Q: The target is a thioesterase family protein: MTPLNLGKLLGLTAVIDTRVSEDLVDANGHMSLPHYLTAGVRALWARANPLGLSDARQQDMSLFVSEQHGRYLSEMLLDDRYTAHPAFLNRSRRALHAATYIVDRTHERLACRIESVSIFVSTQTRRSIDFPPALARELDAVIREDRGLIDDPTLCEGLWRAAPA

The starting minibinder is: GNFDFSYFFFYFFSEDGAFEGEGLLPPLFEQIYKQEDDPELKARMRSSLKAFYKDVKELLKKYDPNDPKSARIIQAMRDTLKRLEELLS

Predicted structure:
């Protein structure tokens, strides 16, 4: 595994900056795996909400996180400070490919990467729907910005492609 | 977050040996896939189902079929493979 450049990752906007609280750790004082997944989704939504996802939710539309791929690199302990840095990587007509980098700031190392594919849906019909044009434009701008900041060869781009190789 | 996580790929791709996945396929994923009319999205979901199928098959090989403590998870994985075969047919 090629080490990621932490300095470049820290160029992504942090949408979470907090400490591991007691309710996040297991009996051994380690942040438990489900909480990393939750942080990944919260980071994704924190970046998407101001782009128009909050407005879409008021109109019975939302993102369904259909797949997550976690990569766990180092443990975080009670009171460690961490930041979460979402990156939007690609979209299609109805889906968004994203990754969130969770950085242990106490030890200055990448703790976890959560890669996801999310599907835009109507919560009324529970069917996939097109991104609204305004949201699509905002997503495209952010994707271009975020892809310029990332050099991560370990991303699962194969899951994003439509056809098998 | 207000929506279901899909975590079936997460648990099969952990490099540090932490395994918490049961090979579960979320019902909403199946619902969307079966009804999907956008060819690009359908193809992506089909590719994900194929990758998941391969991962479950490889994971199943790691369990001793004669270990009674593993009987439930082995059966769950076999049932999941059957569902995936039906979806991919």
């Amino acid at each position: 595994m090629t080490p990621l450049n932490l300095g470049k990752l820290l160029g992504l906007t942090a949408v979470i900056d907090t400490r591991v609280s007691e309710d996040l750790v297991d009996a051994n004082g380690h942040m438990s795996l489900p909480h990393y997944l939750t942080a990944g989704v919260r980071a994704l939504w924190a970046r998407a909400n101001p782009l128009g996802l909050s407005d879409a939710r008021q109109q019975d539309m939302s993102l369904f996180v259909s797949e997550q791929h976690g990569r766990y690199l180092s443990e975080m302990l009670l009171d460690d400070r961490y930041t979460a840095h979402p990156a939007f990587l690609n979209r299609s007509r109805r889906a968004l490919h994203a990754a969130t980098y969770i950085v242990d700031r106490t030890h200055e190392r990448l703790a976890c990467r959560i890669e996801s594919v999310s599907i835009f849906v109507s919560t009324q019909t529970r069917r996939s729907i097109d991104f609204p044009p305004a949201l699509a434009r905002e997503l495209d701008a952010v994707i271009r910005e975020d892809r310029g900041l990332i050099d991560d060869p370990t991303l699962c781009e194969g899951l994003w492609r439509a056809a098998p190789a | 977050g207000n929506f279901d996580f899909s975590y079936f790929f997460f648990y099969f791709f952990s490099e540090d040996g932490a395994f918490e996945g049961e090979g579960l396929l979320p019902p909403l994923f199946e619902q969307i896939y079966k009804q999907e009319d956008d060819p690009e999205l359908k193809a992506r979901m089909r590719s994900s189902l194929k990758a998941f199928y391969k991962d479950v098959k490889e994971l199943l090989k790691k369990y001793d079929p004669n270990d009674p403590k593993s009987a439930r998870i082995i059966q769950a994985m076999r049932d999941t493979l059957k569902r995936l075969e039906e979806l991919l047919s």

Where does it sit?

A: Along a target strand bearing Phe64, Glu67, His69 and Arg71, extending to target Arg93, Arg94, Arg126 and Trp160. All structures and binding effects here are predictions and may be mistaken.

Q: The first trial changes the binder's serine 6 to leucine and phenylalanine 29 to asparagine. The serine has no stable contact; the phenylalanine rests on target Phe64 and Ser66.

A: Predicted binding is reduced. Leucine finds no partner. Asparagine keeps Phe64 and hydrogen-bonds to the Ser66 backbone, but the binder shifts, perhaps missing the ring's nonpolar surface.

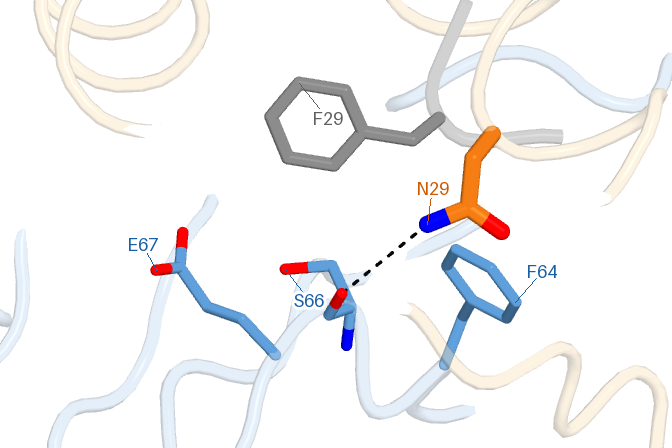
Phenylalanine 29 to asparagine near Phe64, Ser66 and Glu67, with the old side chain gray, the new orange and target residues blue. Here and below, any dashes link polar atoms that lie close in one sampled model; the description keeps to bonds found in a majority of the models.

Q: What about phenylalanine 13 to tryptophan and isoleucine 32 to valine? They touch target His69 and Phe64, respectively.

A: Computed binding goes down. The binder moves and both contacts disappear. Valine may be too short to cover Phe64.

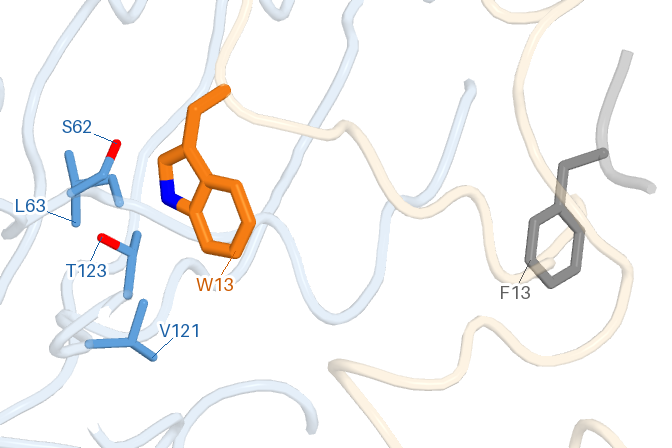
Phenylalanine 13 to tryptophan near target Ser62, Leu63, Val121 and Thr123, with the old binder overlaid.

Q: Next come phenylalanine 5 to glycine, serine 14 to glutamine and aspartate 38 to asparagine. The phenylalanine touches target Thr38, the serine grazes Gly70 and Tyr72, and the aspartate pairs with Arg93.

A: Predicted binding is greatly reduced, with no reliable placement of the binder. Losing the salt bridge and the ring could both contribute.

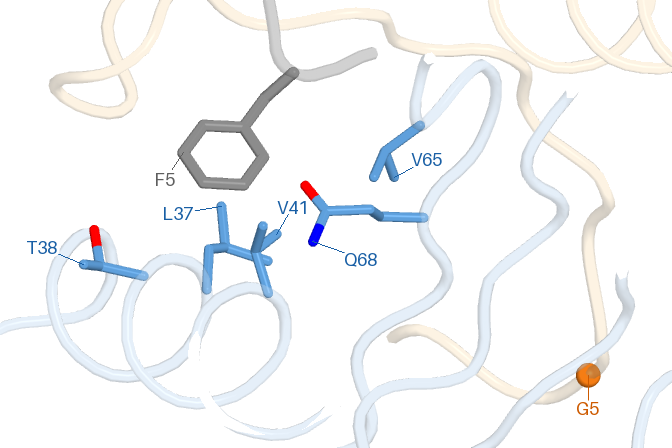
Phenylalanine 5 to glycine on the earlier pose, near target Leu37, Thr38 and Val41.

Q: And alanine 18 to methionine, aspartate 38 to glutamate and leucine 41 to alanine? The alanine is free, the aspartate pairs with target Arg93, and the leucine contacts Arg94 and Ile119.

A: Computed binding goes down sharply, leaving the pose uncertain. Glutamate keeps the charge, so its extra length or the lost leucine packing may matter.

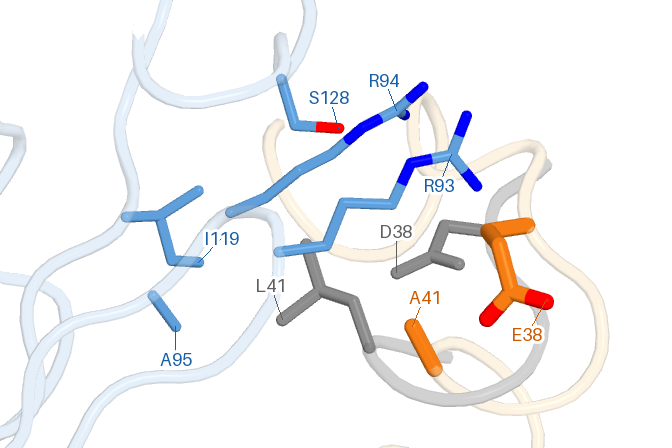
Leucine 41 to alanine and aspartate 38 to glutamate on the earlier pose, near target Arg93, Arg94 and Ile119.

Q: How about isoleucine 32 to glutamate, glutamate 36 to proline and aspartate 37 to serine? The isoleucine covers target Phe64, and both acids pair with Arg94.

A: The set is predicted to be strongly deleterious, and no convincing complex emerges. It plausibly strips Arg94 of its partners while putting charge against an aromatic ring.

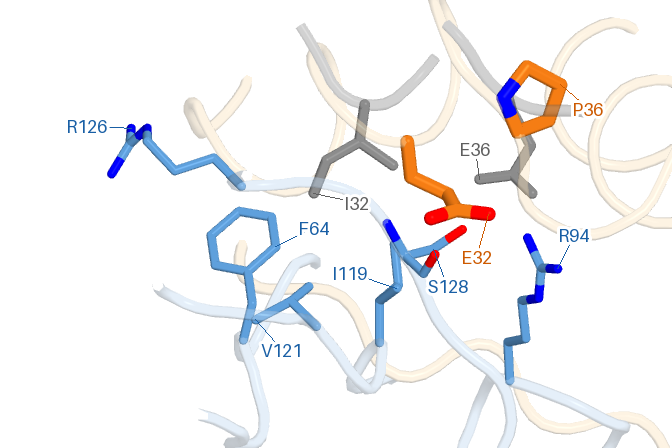
Isoleucine 32 to glutamate and glutamate 36 to proline on the earlier pose, near target Phe64 and Arg94.

Q: Next are glutamate 22 to tyrosine and alanine 51 to arginine. Neither has a lasting contact.

A: Predicted binding is improved, and this becomes the working design. In a shifted pose, tyrosine hydrogen-bonds to target Glu67, arginine forms a salt bridge with it, and both touch Leu159. Satisfying that acid probably outweighs the arginine's closeness to positive target Arg161.

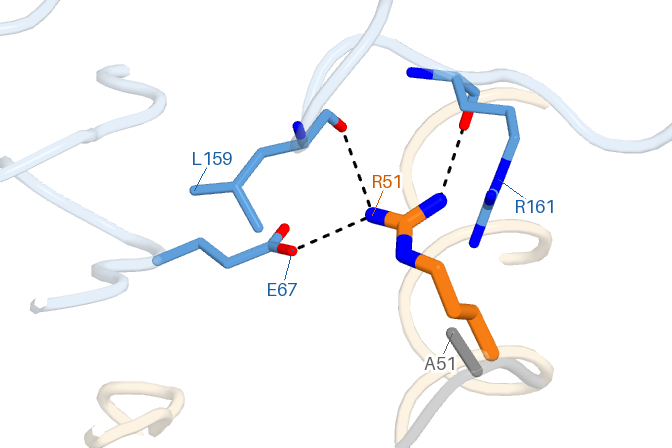
Alanine 51 to arginine near target Glu67, Leu159 and Arg161.

Q: What of phenylalanine 8 to threonine and arginine 44 to tyrosine? The phenylalanine is now free; the arginine lies on target Trp160 and bonds to its backbone.

A: The pair is predicted to be neutral and is not kept. Threonine touches Glu67, while tyrosine retains Trp160 and hydrogen-bonds to Ser66 and Glu67. Gains may simply offset losses as the binder shifts.

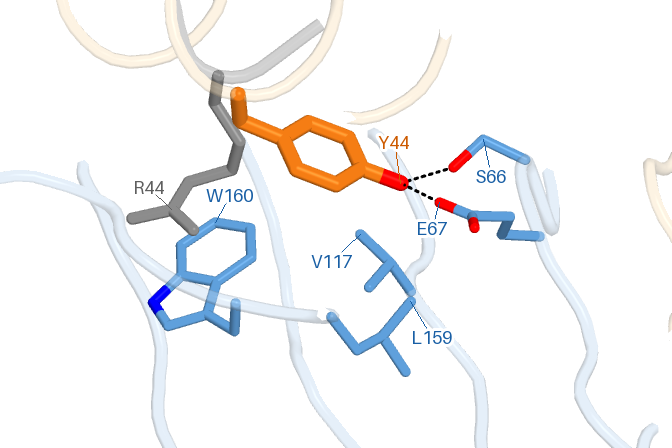
Arginine 44 to tyrosine near target Ser66, Glu67 and Trp160.

Q: And tyrosine 11 to phenylalanine, glutamate 20 to aspartate and leucine 24 to lysine? The tyrosine touches target Leu33 and Tyr72, the glutamate His69 and Arg71, and the leucine Glu67.

A: Predicted binding is essentially unchanged, so the working design stays. Those contacts vanish, but the binder repositions and gains backbone hydrogen bonds to target Gly70 and Tyr72, which may compensate.

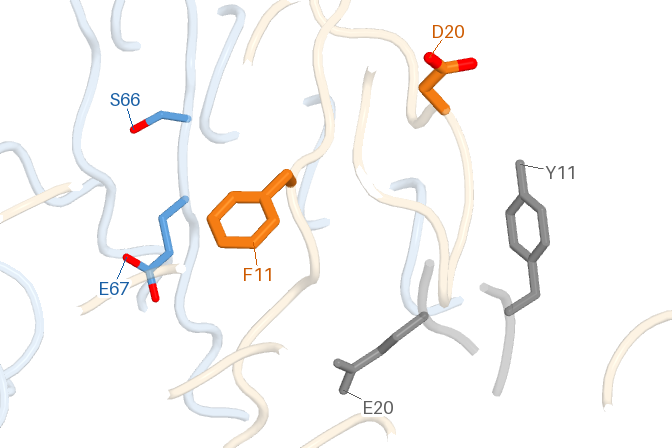
Tyrosine 11 to phenylalanine and glutamate 20 to aspartate, with target Ser66 and Glu67 and the old binder overlaid.

Q: Now take glutamate 20 to arginine and aspartate 37 to glutamine. These acids pair with target Arg71 and Arg94, respectively.

A: Computed binding goes down steeply, without a trustworthy pose. Repulsion from Arg71 and the lost attraction to Arg94 are likely causes.

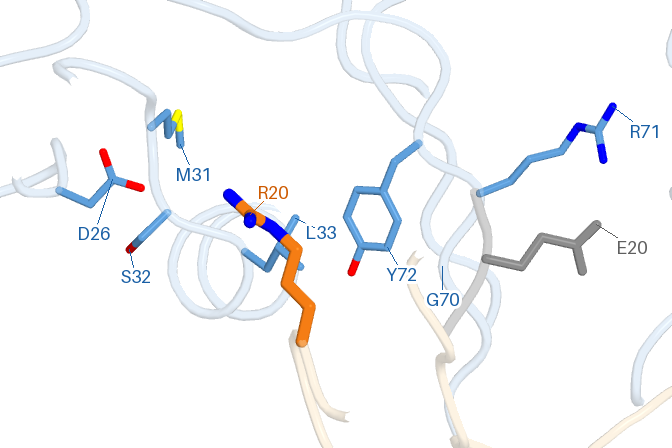
Glutamate 20 to arginine on the earlier pose, near target Gly70, Arg71 and Tyr72.

Q: What about phenylalanine 5 to threonine, serine 48 to histidine and arginine 51 to aspartate? The phenylalanine is now free; the others bond to target Glu67.

A: Predicted binding is much reduced, and the binder has no clear placement. Aspartate could repel Glu67, and histidine might crowd it.

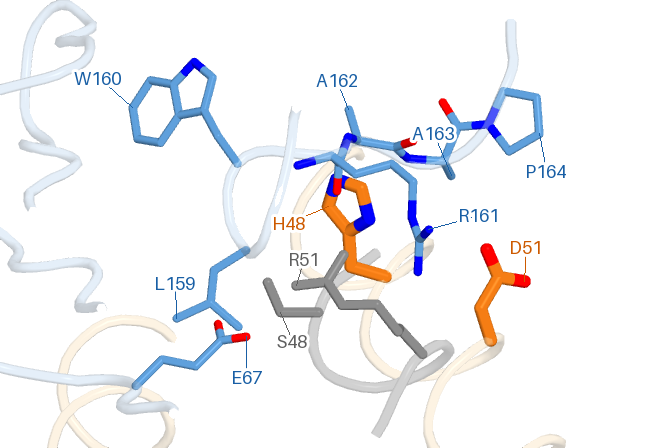
Arginine 51 to aspartate and serine 48 to histidine on the earlier pose, near target Glu67 and Leu159.

Q: And phenylalanine 3 to tyrosine with leucine 25 to phenylalanine? The first touches target Val41 and Trp45; the second bonds backbone to backbone with Ser66.

A: Computed binding holds about level, and neither is kept. Tyrosine loses its contacts while the new phenylalanine lies against Ser66 and Glu67, possibly an even trade.

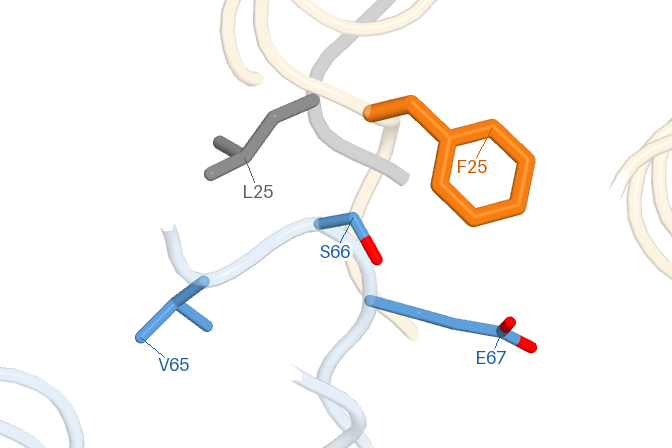
Leucine 25 to phenylalanine near target Val65, Ser66 and Glu67.

Q: Next are glutamine 31 to lysine and arginine 51 to glutamate. The glutamine hydrogen-bonds to target Arg126; the arginine pairs with Glu67.

A: These are predicted to be highly deleterious, with the pose unresolved. Each would bring like charges together, a probable cause.

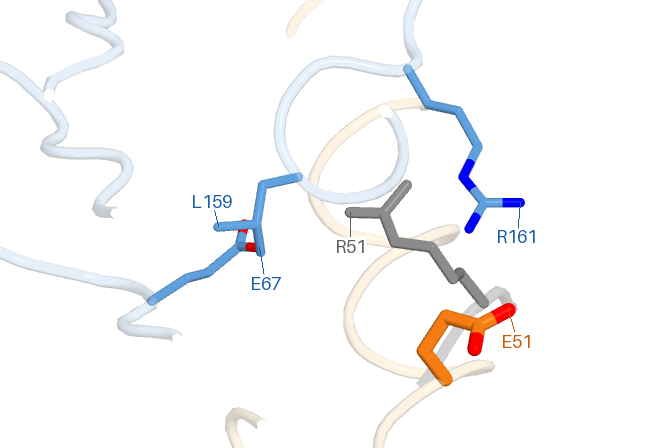
Arginine 51 to glutamate near target Glu67, Leu159 and Arg161.

Q: How do phenylalanine 8 to threonine, phenylalanine 9 to leucine and glycine 21 to serine fare? The first is free, the second touches target Leu37 and Gln68, and the glycine pairs with the Gly70 backbone.

A: Computed binding goes up substantially, making this the working design. Threonine is free and leucine only brushes Leu37. Serine keeps the backbone pairing and adds hydrogen bonds to Gly70 and Tyr72. That may secure the paired strands, though no trial isolates it.

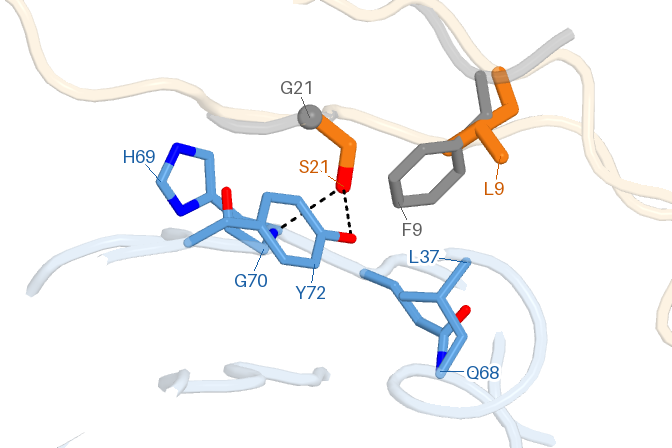
Glycine 21 to serine and phenylalanine 9 to leucine near target Leu37, Gly70 and Tyr72.

Q: What about phenylalanine 12 to isoleucine, glutamine 35 to asparagine and arginine 44 to tyrosine? They graze target His69, hydrogen-bond to Arg127 and rest on Trp160, respectively.

A: Predicted binding is sharply reduced. Isoleucine is free, asparagine keeps just the backbone bond to Arg127, and tyrosine adds Val117 and Leu159. Binder Ser21 and Tyr22 lose hydrogen bonds, suggesting a disturbed strand.

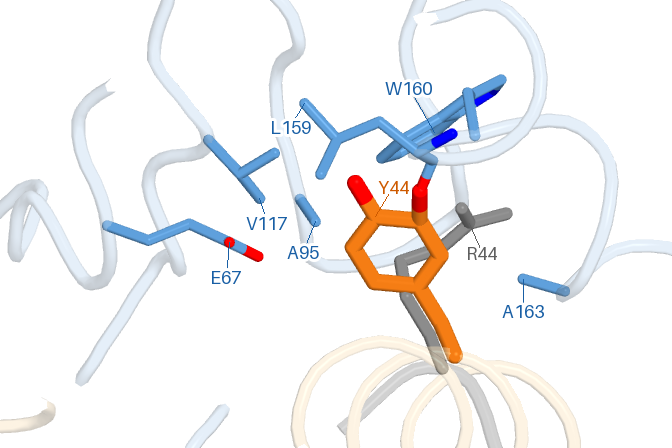
Arginine 44 to tyrosine near target Val117, Leu159 and Trp160.

Q: And phenylalanine 12 to isoleucine with phenylalanine 13 to glutamate? The first grazes target His69; the second is now free.

A: Computed binding goes down. Neither replacement holds the target, so contacts explain little. The rings might support the binder's own fold.

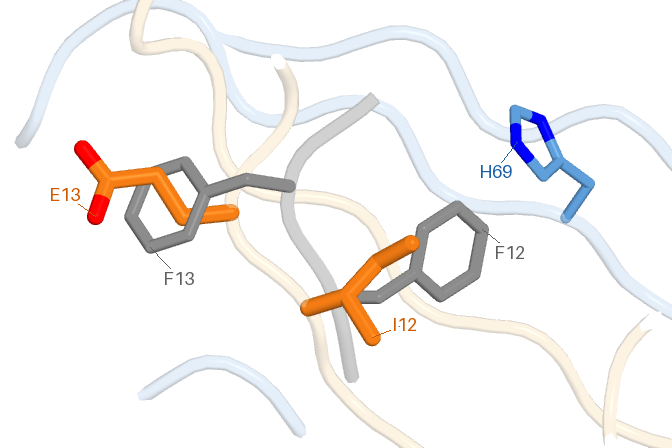
Phenylalanine 12 to isoleucine and phenylalanine 13 to glutamate near target His69.

Q: Consider tyrosine 7 to glycine with phenylalanine 12 to isoleucine. The tyrosine hydrogen-bonds to the target's Val65 backbone and touches Gln68; the phenylalanine skims His69.

A: A large deleterious effect is predicted. Glycine contacts nothing, isoleucine reaches Leu37, and the shifted binder loses Asp16's salt bridge to target Arg71. The tyrosine may be an anchor.

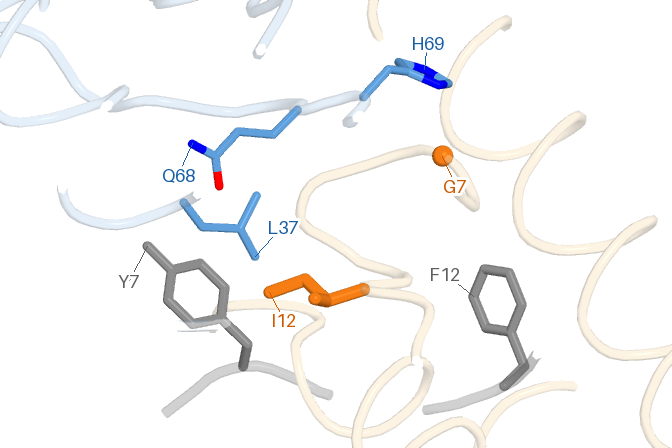
Tyrosine 7 to glycine and phenylalanine 12 to isoleucine near target Leu37, Gln68 and His69, with the old binder overlaid.

Q: What about just phenylalanine 12 to isoleucine and arginine 44 to tyrosine, from beside target His69 and Trp160?

A: Predicted binding is greatly reduced. Tyrosine bonds to target Glu67, while binder Tyr22 loses that bond. Since tyrosine 44 was tolerated in an earlier design, suspicion falls on the isoleucine or the combination.

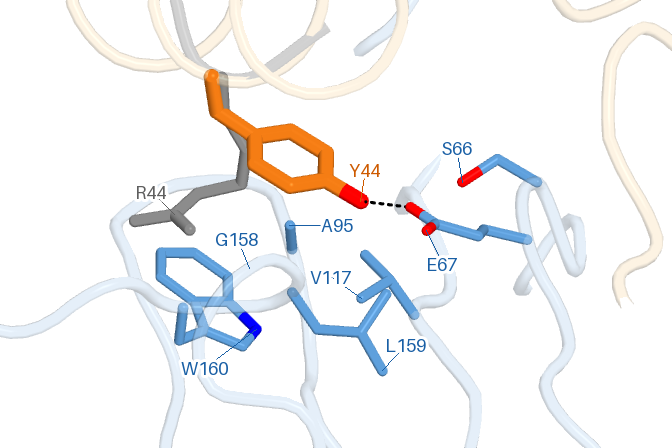
Arginine 44 to tyrosine near target Glu67, Val117 and Leu159.

Q: And those two mutations plus phenylalanine 19 to tyrosine? That phenylalanine touches target Leu33 and pairs with the Tyr72 backbone.

A: Computed binding goes far down. Tyrosine 44 reaches Ser66 and Glu67, but the binder shifts and position 19 loses its contacts. The shared pair already fares poorly, so the added hydroxyl's role is unclear.

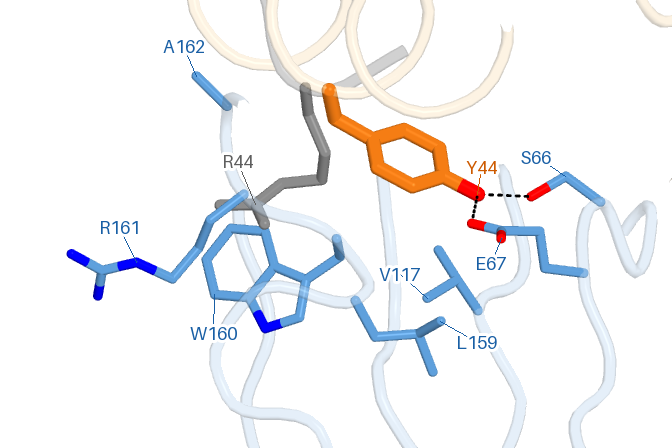
Arginine 44 to tyrosine near target Ser66, Glu67 and Trp160.

Q: Which design is best overall?

A: The one combining phenylalanine 8 to threonine, phenylalanine 9 to leucine, glycine 21 to serine, glutamate 22 to tyrosine and alanine 51 to arginine. Its predicted binding is greatly improved over the start, with a confidently modelled interface.

Its sequence is: GNFDFSYTLFYFFSEDGAFESYGLLPPLFEQIYKQEDDPELKARMRSSLKRFYKDVKELLKKYDPNDPKSARIIQAMRDTLKRLEELLS

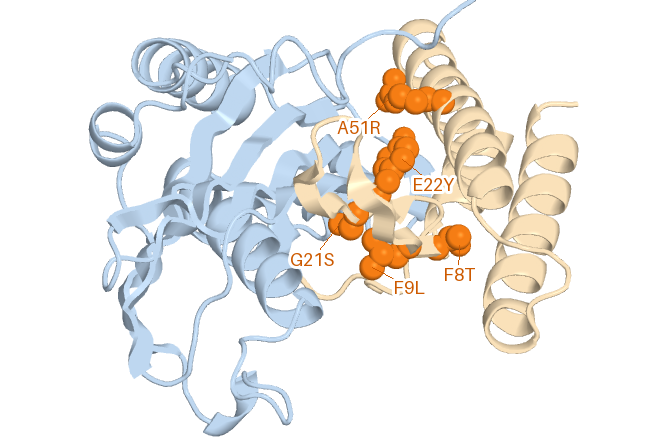
The final complex, with the target pale blue, the binder pale orange and mutated side chains as orange spheres.

Q: What does this target want from a binder?

A: The predictions favor a binder strand pairing with target Gln68, Gly70 and Tyr72, with a small hydroxyl side chain at binder position 21. Target Glu67 suits hydrogen-bond donors and positive charge, supplied by binder Tyr22, Ser48 and Arg51. Target Arg93 and Arg94 suit acids at binder positions 36 to 38, and Arg71 suits them at 16 and 20. Binder Leu28, Ile32 and Leu41 provide nonpolar cover for target Phe64 and Ile119, and binder Tyr7, Phe12 and Phe29 appear best left aromatic.

The predictions argue against acids at position 51, positive charges facing target arginines and shrinking those nonpolar side chains. Because mutations always came in groups, each individual preference remains an inference.